Biochemist: The target is a xanthine dehydrogenase accessory factor from Gammaproteobacteria, possibly just one domain of it.

Target sequence: MQVDGERISIRMGAVYRVLLAGLSPVAEFCASFAVAMGYEVIVCDPRVEVTSGFSMPGVEVRGVLPAVFIAEGGCHSSTAVLALTHDPKLDDLSMLEAVRTEAFYIGAMGSMRTSSKRLERLGRIGGLDARVLERIHAPIGLNLGSKTPSEIAIAVMADILRVANGVSRAEV

Starting nanobody, numbered sequentially along the chain: EVQLVESGGGLVQAGGSLRLSCVASGITISTSVIAWYRQPPGNERDWVATIYEEDLFYADSVKGRFTVSRDNAKNTLYLQMNSLEPEDTATYYCWDLLRRIWGQGTLVTVSS

Predicted complex (target, then binder):
């Protein structure tokens, strides 16, 4: 090997990213857990009244519409996009952009009924077929009977880990 | 063919007002997701506002000064800009999120 004549490239593994598309109590717990897991954590929320009261070590806060951040290249193949706000239009916009990216995990919070209505709506307004819509985990997270925001966040982070490791939902 | 055409730009003194128009053809603006962006001289495009059905989202820098509205009969989106500042000087574009189509832009210059 010629040391003087060529640079040695060492490939760094991609750092997993959690993109929180808007703030909520569930999103705040997901941020905390994702930091603890060593993930890069970014929160996007255009509502200054929401972002001004939020600060967490290890979390980047961007006062921008999540869909705008996503469209501008905010997602890579190791990004999980989490729409956890209960704001149907904010979450819709995030999902419409996220499905066009390489993000390995895309999910939106809601009941089974609310999730079905969202997917129908996204298909209608975005012209998205069923194959594209299947990328969206809705309802987000493993079905663990979670009731509190922290329990819901655990189910979400567990589902992200499951997908990152290539484990089917039927096996867990 | 989908097109978005902006108009209404011009020179205005600080503190003034201006209304921009974005006329759409080939799409129905009321069922689209449309945004306003601006590109200050020598800088990248900045998001200004987005309309999705009846919901409006604004960048923090324009909240309270800029208002988005639309006229469905004219298939036109408006950006009403009040209390203009020199920092608002930019070329303003409308953007169809779903179809990835930009308008040609309209220049707004705010003088001191």
């Amino acid at each position: 090997m010629q040391v003087d004549g060529e640079r040695i490239s060492i490939r760094m593994g991609a750092v997993y990213r959690v993109l929180l598309a808007g703030l909520s109590p569930v999103a705040e717990f997901c941020a905390s857990f994702a930091v603890a897991m060593g993930y890069e954590v970014i929160v996007c929320d255009p509502r200054v009244e929401v972002t001004s009261g939020f600060s967490m070590p290890g979390v980047e806060v961007r006062g921008v519409l999540p869909a705008v951040f996503i469209a501008e290249g905010g997602c890579h193949s190791s990004t999980a996009v989490l729409a956890l706000t209960h704001d149907p239009k904010l979450d819709d916009l995030s999902m419409l952009e996220a499905v066009r990216t390489e993000a390995f995990y895309i999910g939106a919070m809601g009941s089974m009924r609310t999730s079905s209505k969202r997917l129908e709506r996204l298909g209608r307004i975005g012209g998205l077929d069923a194959r594209v819509l299947e990328r969206i985990h809705a309802p987000i997270g493993l079905n663990l009977g979670s009731k509190t925001p922290s329990e819901i966040a655990i189910a979400v982070m567990a589902d992200i880990l499951r997908v990152a490791n290539g484990v089917s939902r039927a096996e867990v | 063919e989908v097109q978005l055409v902006e108009s209404g730009g011009g020179l205005v003194q600080a503190g003034g007002s201006l209304r921009l128009s974005c006329v759409a053809s080939g799409i129905t603006i009321s069922t689209s997701v449309i945004a306003w962006y601006r590109q200050p001289p020598g800088n990248e495009r900045d998001w200004v506002a987005t309309i999705y059905e009846e919901d409006l989202f604004y960048a923090d820098s324009v909240k309270g000064r800029f208002t988005v509205s639309r006229d469905n009969a004219k298939n036109t989106l408006y950006l009403q800009m009040n209390s203009l500042e020199p920092e608002d000087t930019a070329t303003y574009y409308c953007w169809d999120l779903l179809r990835r189509i930009w308008g040609q832009g309209t220049l707004v210059t705010v003088s001191s």

Structural biologist: All structures and binding changes here are computed predictions, not measurements.

Biochemist: What does Y52G + L97I + L98F do to the nanobody?

Structural biologist: It scores far below the starting design, our template, and yields no reliable pose. In the template, CDR2's Y52 touches target K89, D92, L93 and I125 and hydrogen-bonds to D92. In CDR3, L97 meets target E97, and L98 meets target L96. Glycine removes a well-connected side chain, but the three changes can't be separated here.

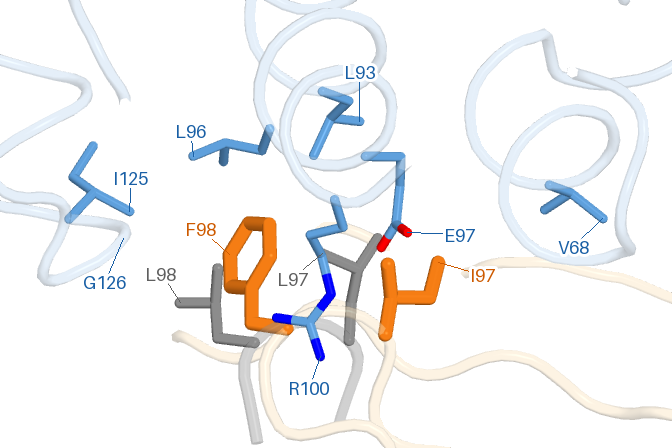
L98F and L97I near target L96, E97 and I125, with old side chains gray, new ones orange and target residues blue. These views use one predicted model apiece and draw its polar contacts as dashes; a bond that most other predictions lack is treated as absent in the text.

Biochemist: And L98F alone?

Structural biologist: Predicted binding is greatly reduced. Phenylalanine keeps leucine's contact with target L96 and the backbone hydrogen bond to target R100, and also reaches I125 and G126. Those added contacts don't explain the loss.

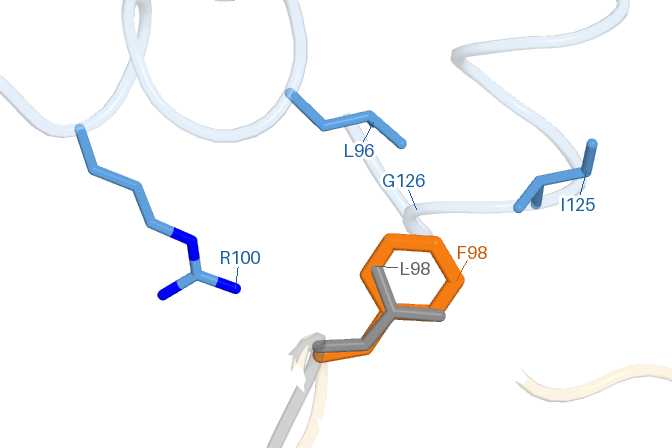
L98F beside target L96, R100, I125 and G126.

Biochemist: What about V33A, in CDR1?

Structural biologist: The modelled interface deteriorates sharply. Valine rests against target L93, which alanine hardly reaches. Binder F57 also loses target K89, and binder D60 loses V48. The missing methyl groups probably leave a gap in the hydrophobic packing.

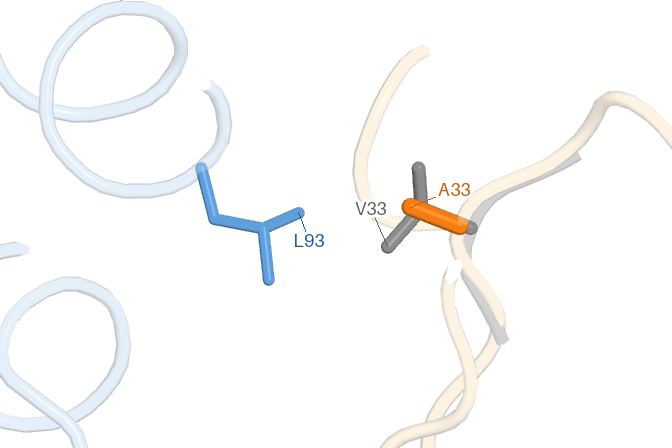
V33A next to target L93.

Biochemist: How does L98I fare?

Structural biologist: It scores far above the template and replaces it. Isoleucine keeps target L96 and the backbone bond to target R100 while adding I125 and G126, and binder L97 now touches L96 too. Phenylalanine reaches the same residues, so the difference may be shape, with a compact, beta-branched side chain fitting better than a ring.

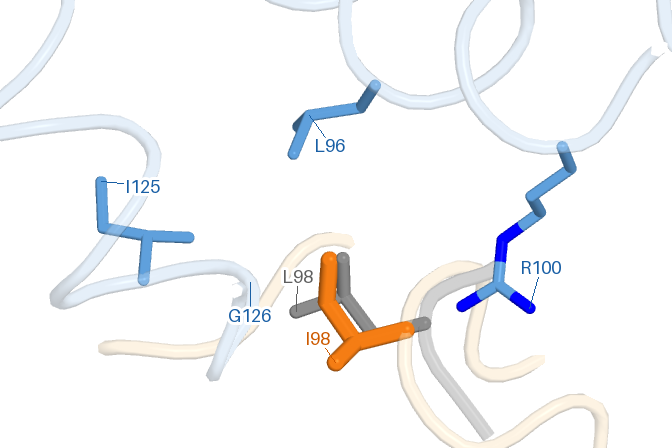
L98I among target L96, R100, I125 and G126.

Biochemist: Next is T50V + Y52T + Y58N, all in CDR2.

Structural biologist: This candidate is predicted to bind much more weakly. V50 sits more firmly on target L65 than threonine does, but T52 only grazes L93 and gives up tyrosine's other contacts, including the D92 hydrogen bond. N58 loses a faint touch on target P46, and framework K63 loses its bond to that residue's backbone. I suspect Y52T most, though it isn't isolated.

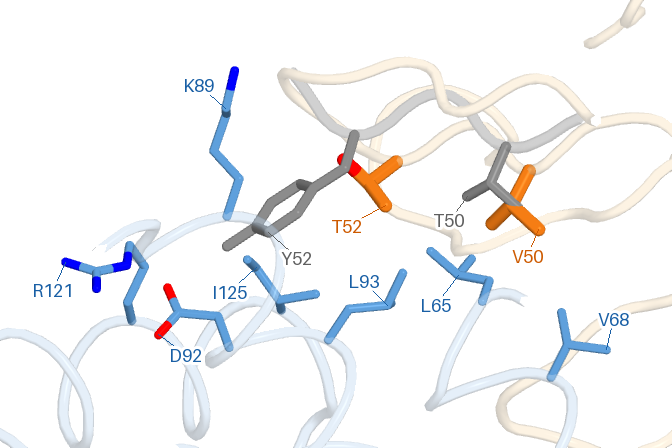
Y52T and T50V, with target L65, K89, D92, L93 and I125.

Biochemist: And V33M + F57D + I98L?

Structural biologist: Predicted binding falls steeply, with no dependable pose. The template's F57, in CDR2, lies against target L65, K89, L90 and L93, a largely greasy surface that should suit aspartate poorly. The candidate also undoes L98I and lengthens the side chain facing L93, so any of the three could contribute.

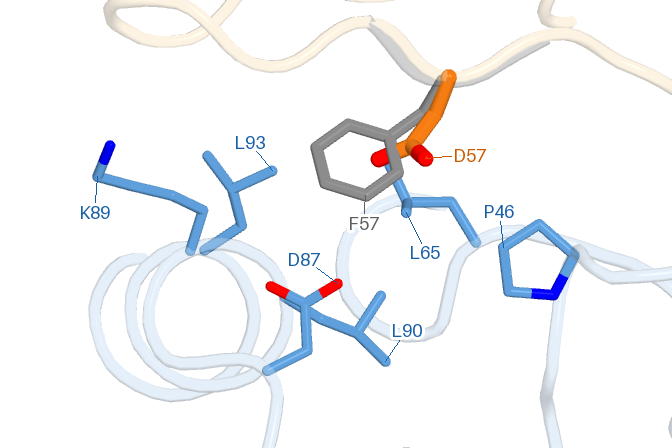
F57D laid onto the template's pose, near target L65, K89, L90 and L93.

Biochemist: What happens with Y52R?

Structural biologist: It scores far below the template, and no credible complex emerges. Arginine could in principle pair with target D92, but it would bring positive charge near K89 and lose the ring that packs against L93 and I125.

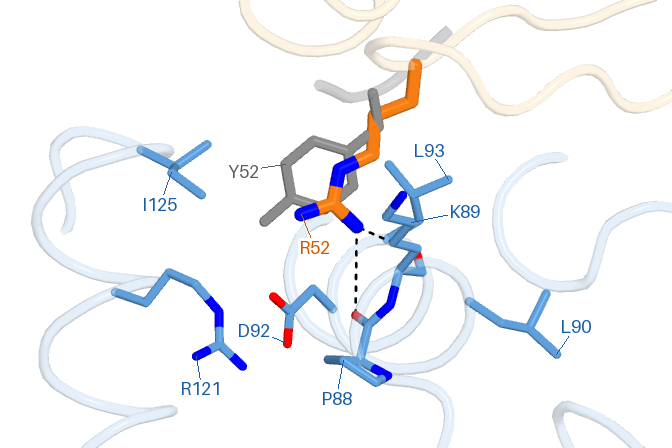
Y52R near target K89, D92, L93 and I125.

Biochemist: Back in CDR3, what about L97F?

Structural biologist: Predicted binding is reduced. Leucine touches target L96 and E97, while phenylalanine keeps only E97. Neighbouring I98 loses both L96 and its backbone bond to target R100, suggesting that the ring nudges the loop out of place.

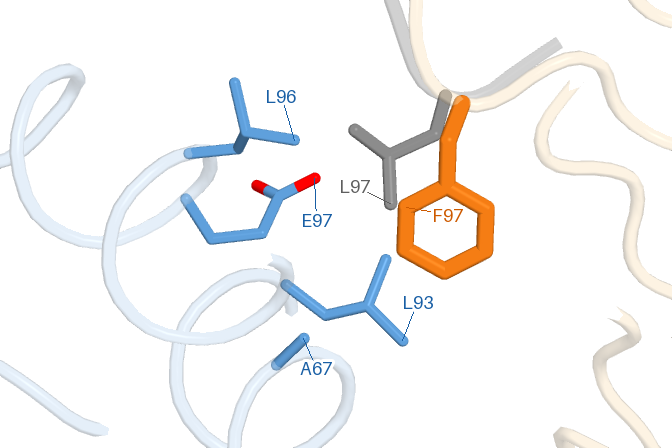
L97F beside target L93, L96 and E97.

Biochemist: And I98Y?

Structural biologist: The modelled interface deteriorates severely, leaving no trustworthy pose. Isoleucine's packing against target L96, I125 and G126 seems hard to reproduce with an aromatic side chain, as phenylalanine also suggests.

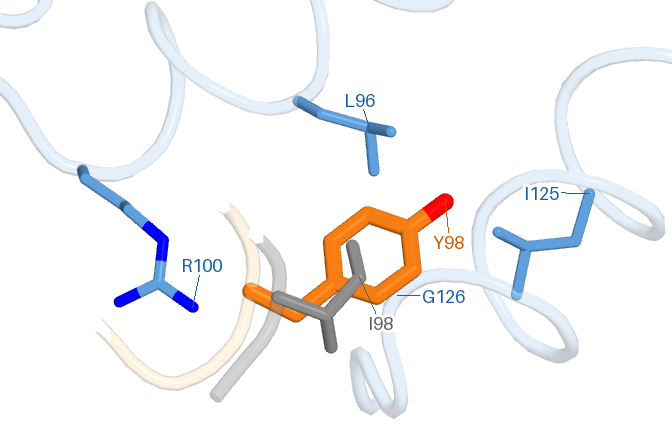
I98Y with target L96, R100, I125 and G126.

Biochemist: How does Y52H do?

Structural biologist: It is predicted to bind far more weakly, again without a settled pose. Histidine keeps a ring and can hydrogen-bond, but it is shorter and more polar. It probably can't both reach target D92 and cover L93 and I125 as tyrosine does.

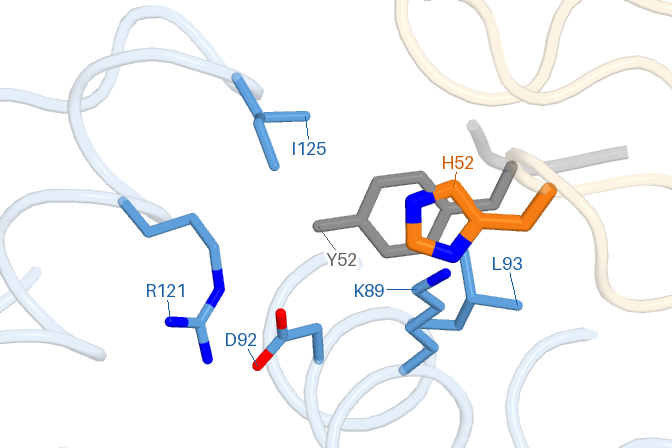
Y52H among target K89, D92, L93 and I125.

Biochemist: What does F57G give?

Structural biologist: A candidate that scores far below the template and can't be placed reliably. Glycine leaves nothing to cover target L65, K89, L90 and L93, and it may loosen CDR2 as well.

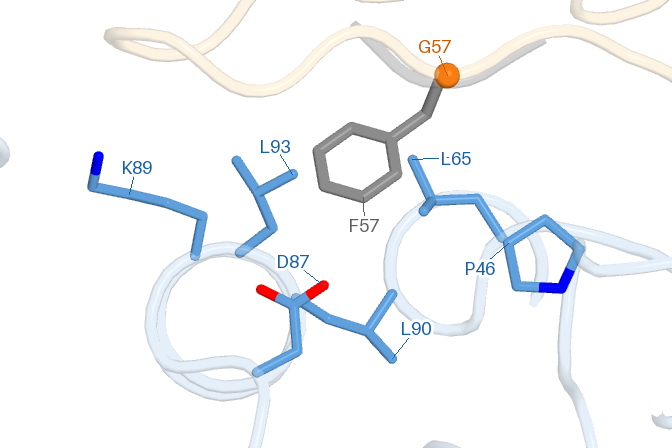
F57G laid onto the template's pose, facing target L65, K89, L90 and L93.

Biochemist: And D55S, in the same loop?

Structural biologist: Predicted binding is improved, so this becomes the template, with I98 retained. Aspartate sits close to another negative charge, target D87. Serine keeps the contact with target K89 without that charge, and binder E54 gains a salt bridge to K89. Relief of repulsion is the likely reason.

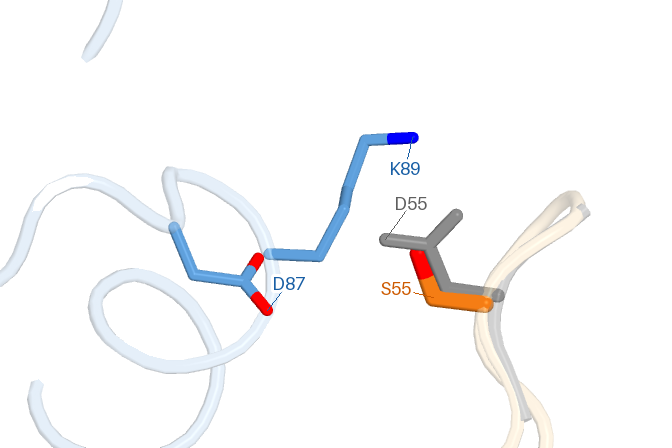
D55S near target D87 and K89.

Biochemist: What about T31P + V33R + E53A?

Structural biologist: The modelled interface deteriorates badly. In CDR1, P31 loses threonine's light touch on target I125, and R33 meets I125 instead of L93. In CDR2, A53 still touches target K89 but can't form glutamate's salt bridge. Binder L97 also loses target L96 and E97. The damage can't be assigned to one change.

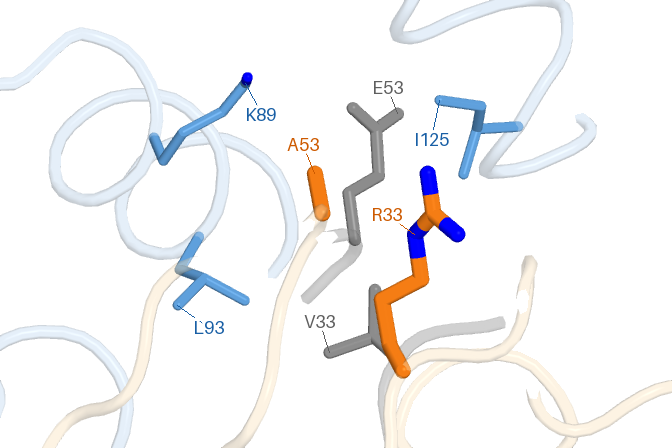
V33R and E53A, with target K89, L93 and I125.

Biochemist: And F57I?

Structural biologist: It scores far below the template. Isoleucine keeps target L65 and K89 and picks up P46, but loses L90 and L93. Binder E53 and E54 both lose their salt bridges to K89. Being hydrophobic apparently isn't enough here, and the ring's reach seems to matter.

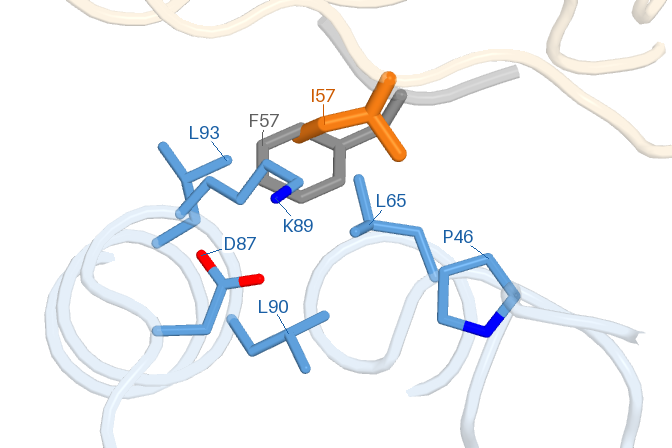
F57I near target P46, L65, K89, L90 and L93.

Biochemist: What does E53D do?

Structural biologist: Predicted binding is essentially unchanged, and the template stays. The shorter aspartate preserves the salt bridge to target K89 and also packs against it. Binder T50 gains contact with target L65, while E54 loses its bridge. Either acid appears to serve.

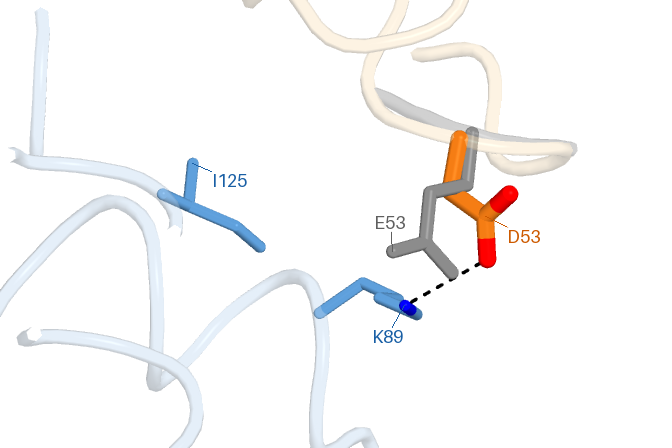
E53D beside target K89 and I125.

Biochemist: And V33I + E53D + F57Y?

Structural biologist: This candidate is predicted to bind more tightly and becomes the template. I33 stays on target L93, as valine does, and D53 keeps the K89 salt bridge. Y57 loses phenylalanine's K89 contact but retains L65, L90 and L93, adding hydrogen bonds to D87 and the L90 backbone. Those bonds are a plausible source of the gain, since E53D alone is neutral, but V33I and F57Y are never separated.

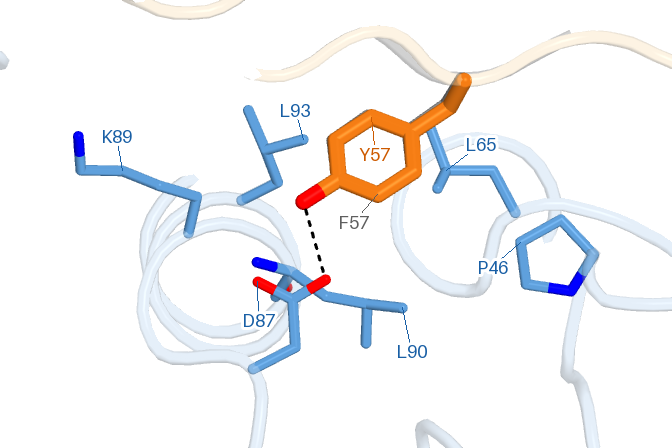
F57Y among target L65, D87, L90 and L93.

Biochemist: Which design is best overall?

Structural biologist: That last one, carrying V33I + E53D + D55S + F57Y + L98I. It scores far above the start, and its interface is predicted with confidence.

Final sequence: EVQLVESGGGLVQAGGSLRLSCVASGITISTSIIAWYRQPPGNERDWVATIYDESLYYADSVKGRFTVSRDNAKNTLYLQMNSLEPEDTATYYCWDLIRRIWGQGTLVTVSS

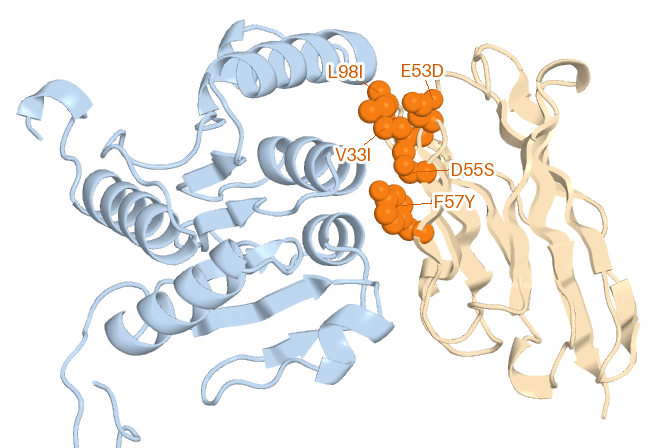
The final complex, with the target pale blue, the binder pale orange and side chains that differ from the start as orange spheres.

Biochemist: So what does this target want from a binder?

Structural biologist: The predictions favor hydrophobic cover around target L93, edged with polar bonds. That means tyrosine at binder position 52, bonding to target D92, and an aromatic ring at 57, where the best design's tyrosine bonds to D87. Position 33 suits valine or isoleucine. In CDR3, they favor leucine at 97 and isoleucine at 98, against target L96, with I98 also reaching I125 and G126. An acid at 53 pairs with target K89, and neutral serine suits 55.

The final model also has framework W47 on target L65 and V68, and binder R100 bridging to target E97 despite lying near the target's own R100. No candidate varies either position.

The predictions argue against rings at 97 or 98, replacing Y52, losing the ring at 57, shrinking 33 to alanine, and placing a negative charge at 55 beside target D87.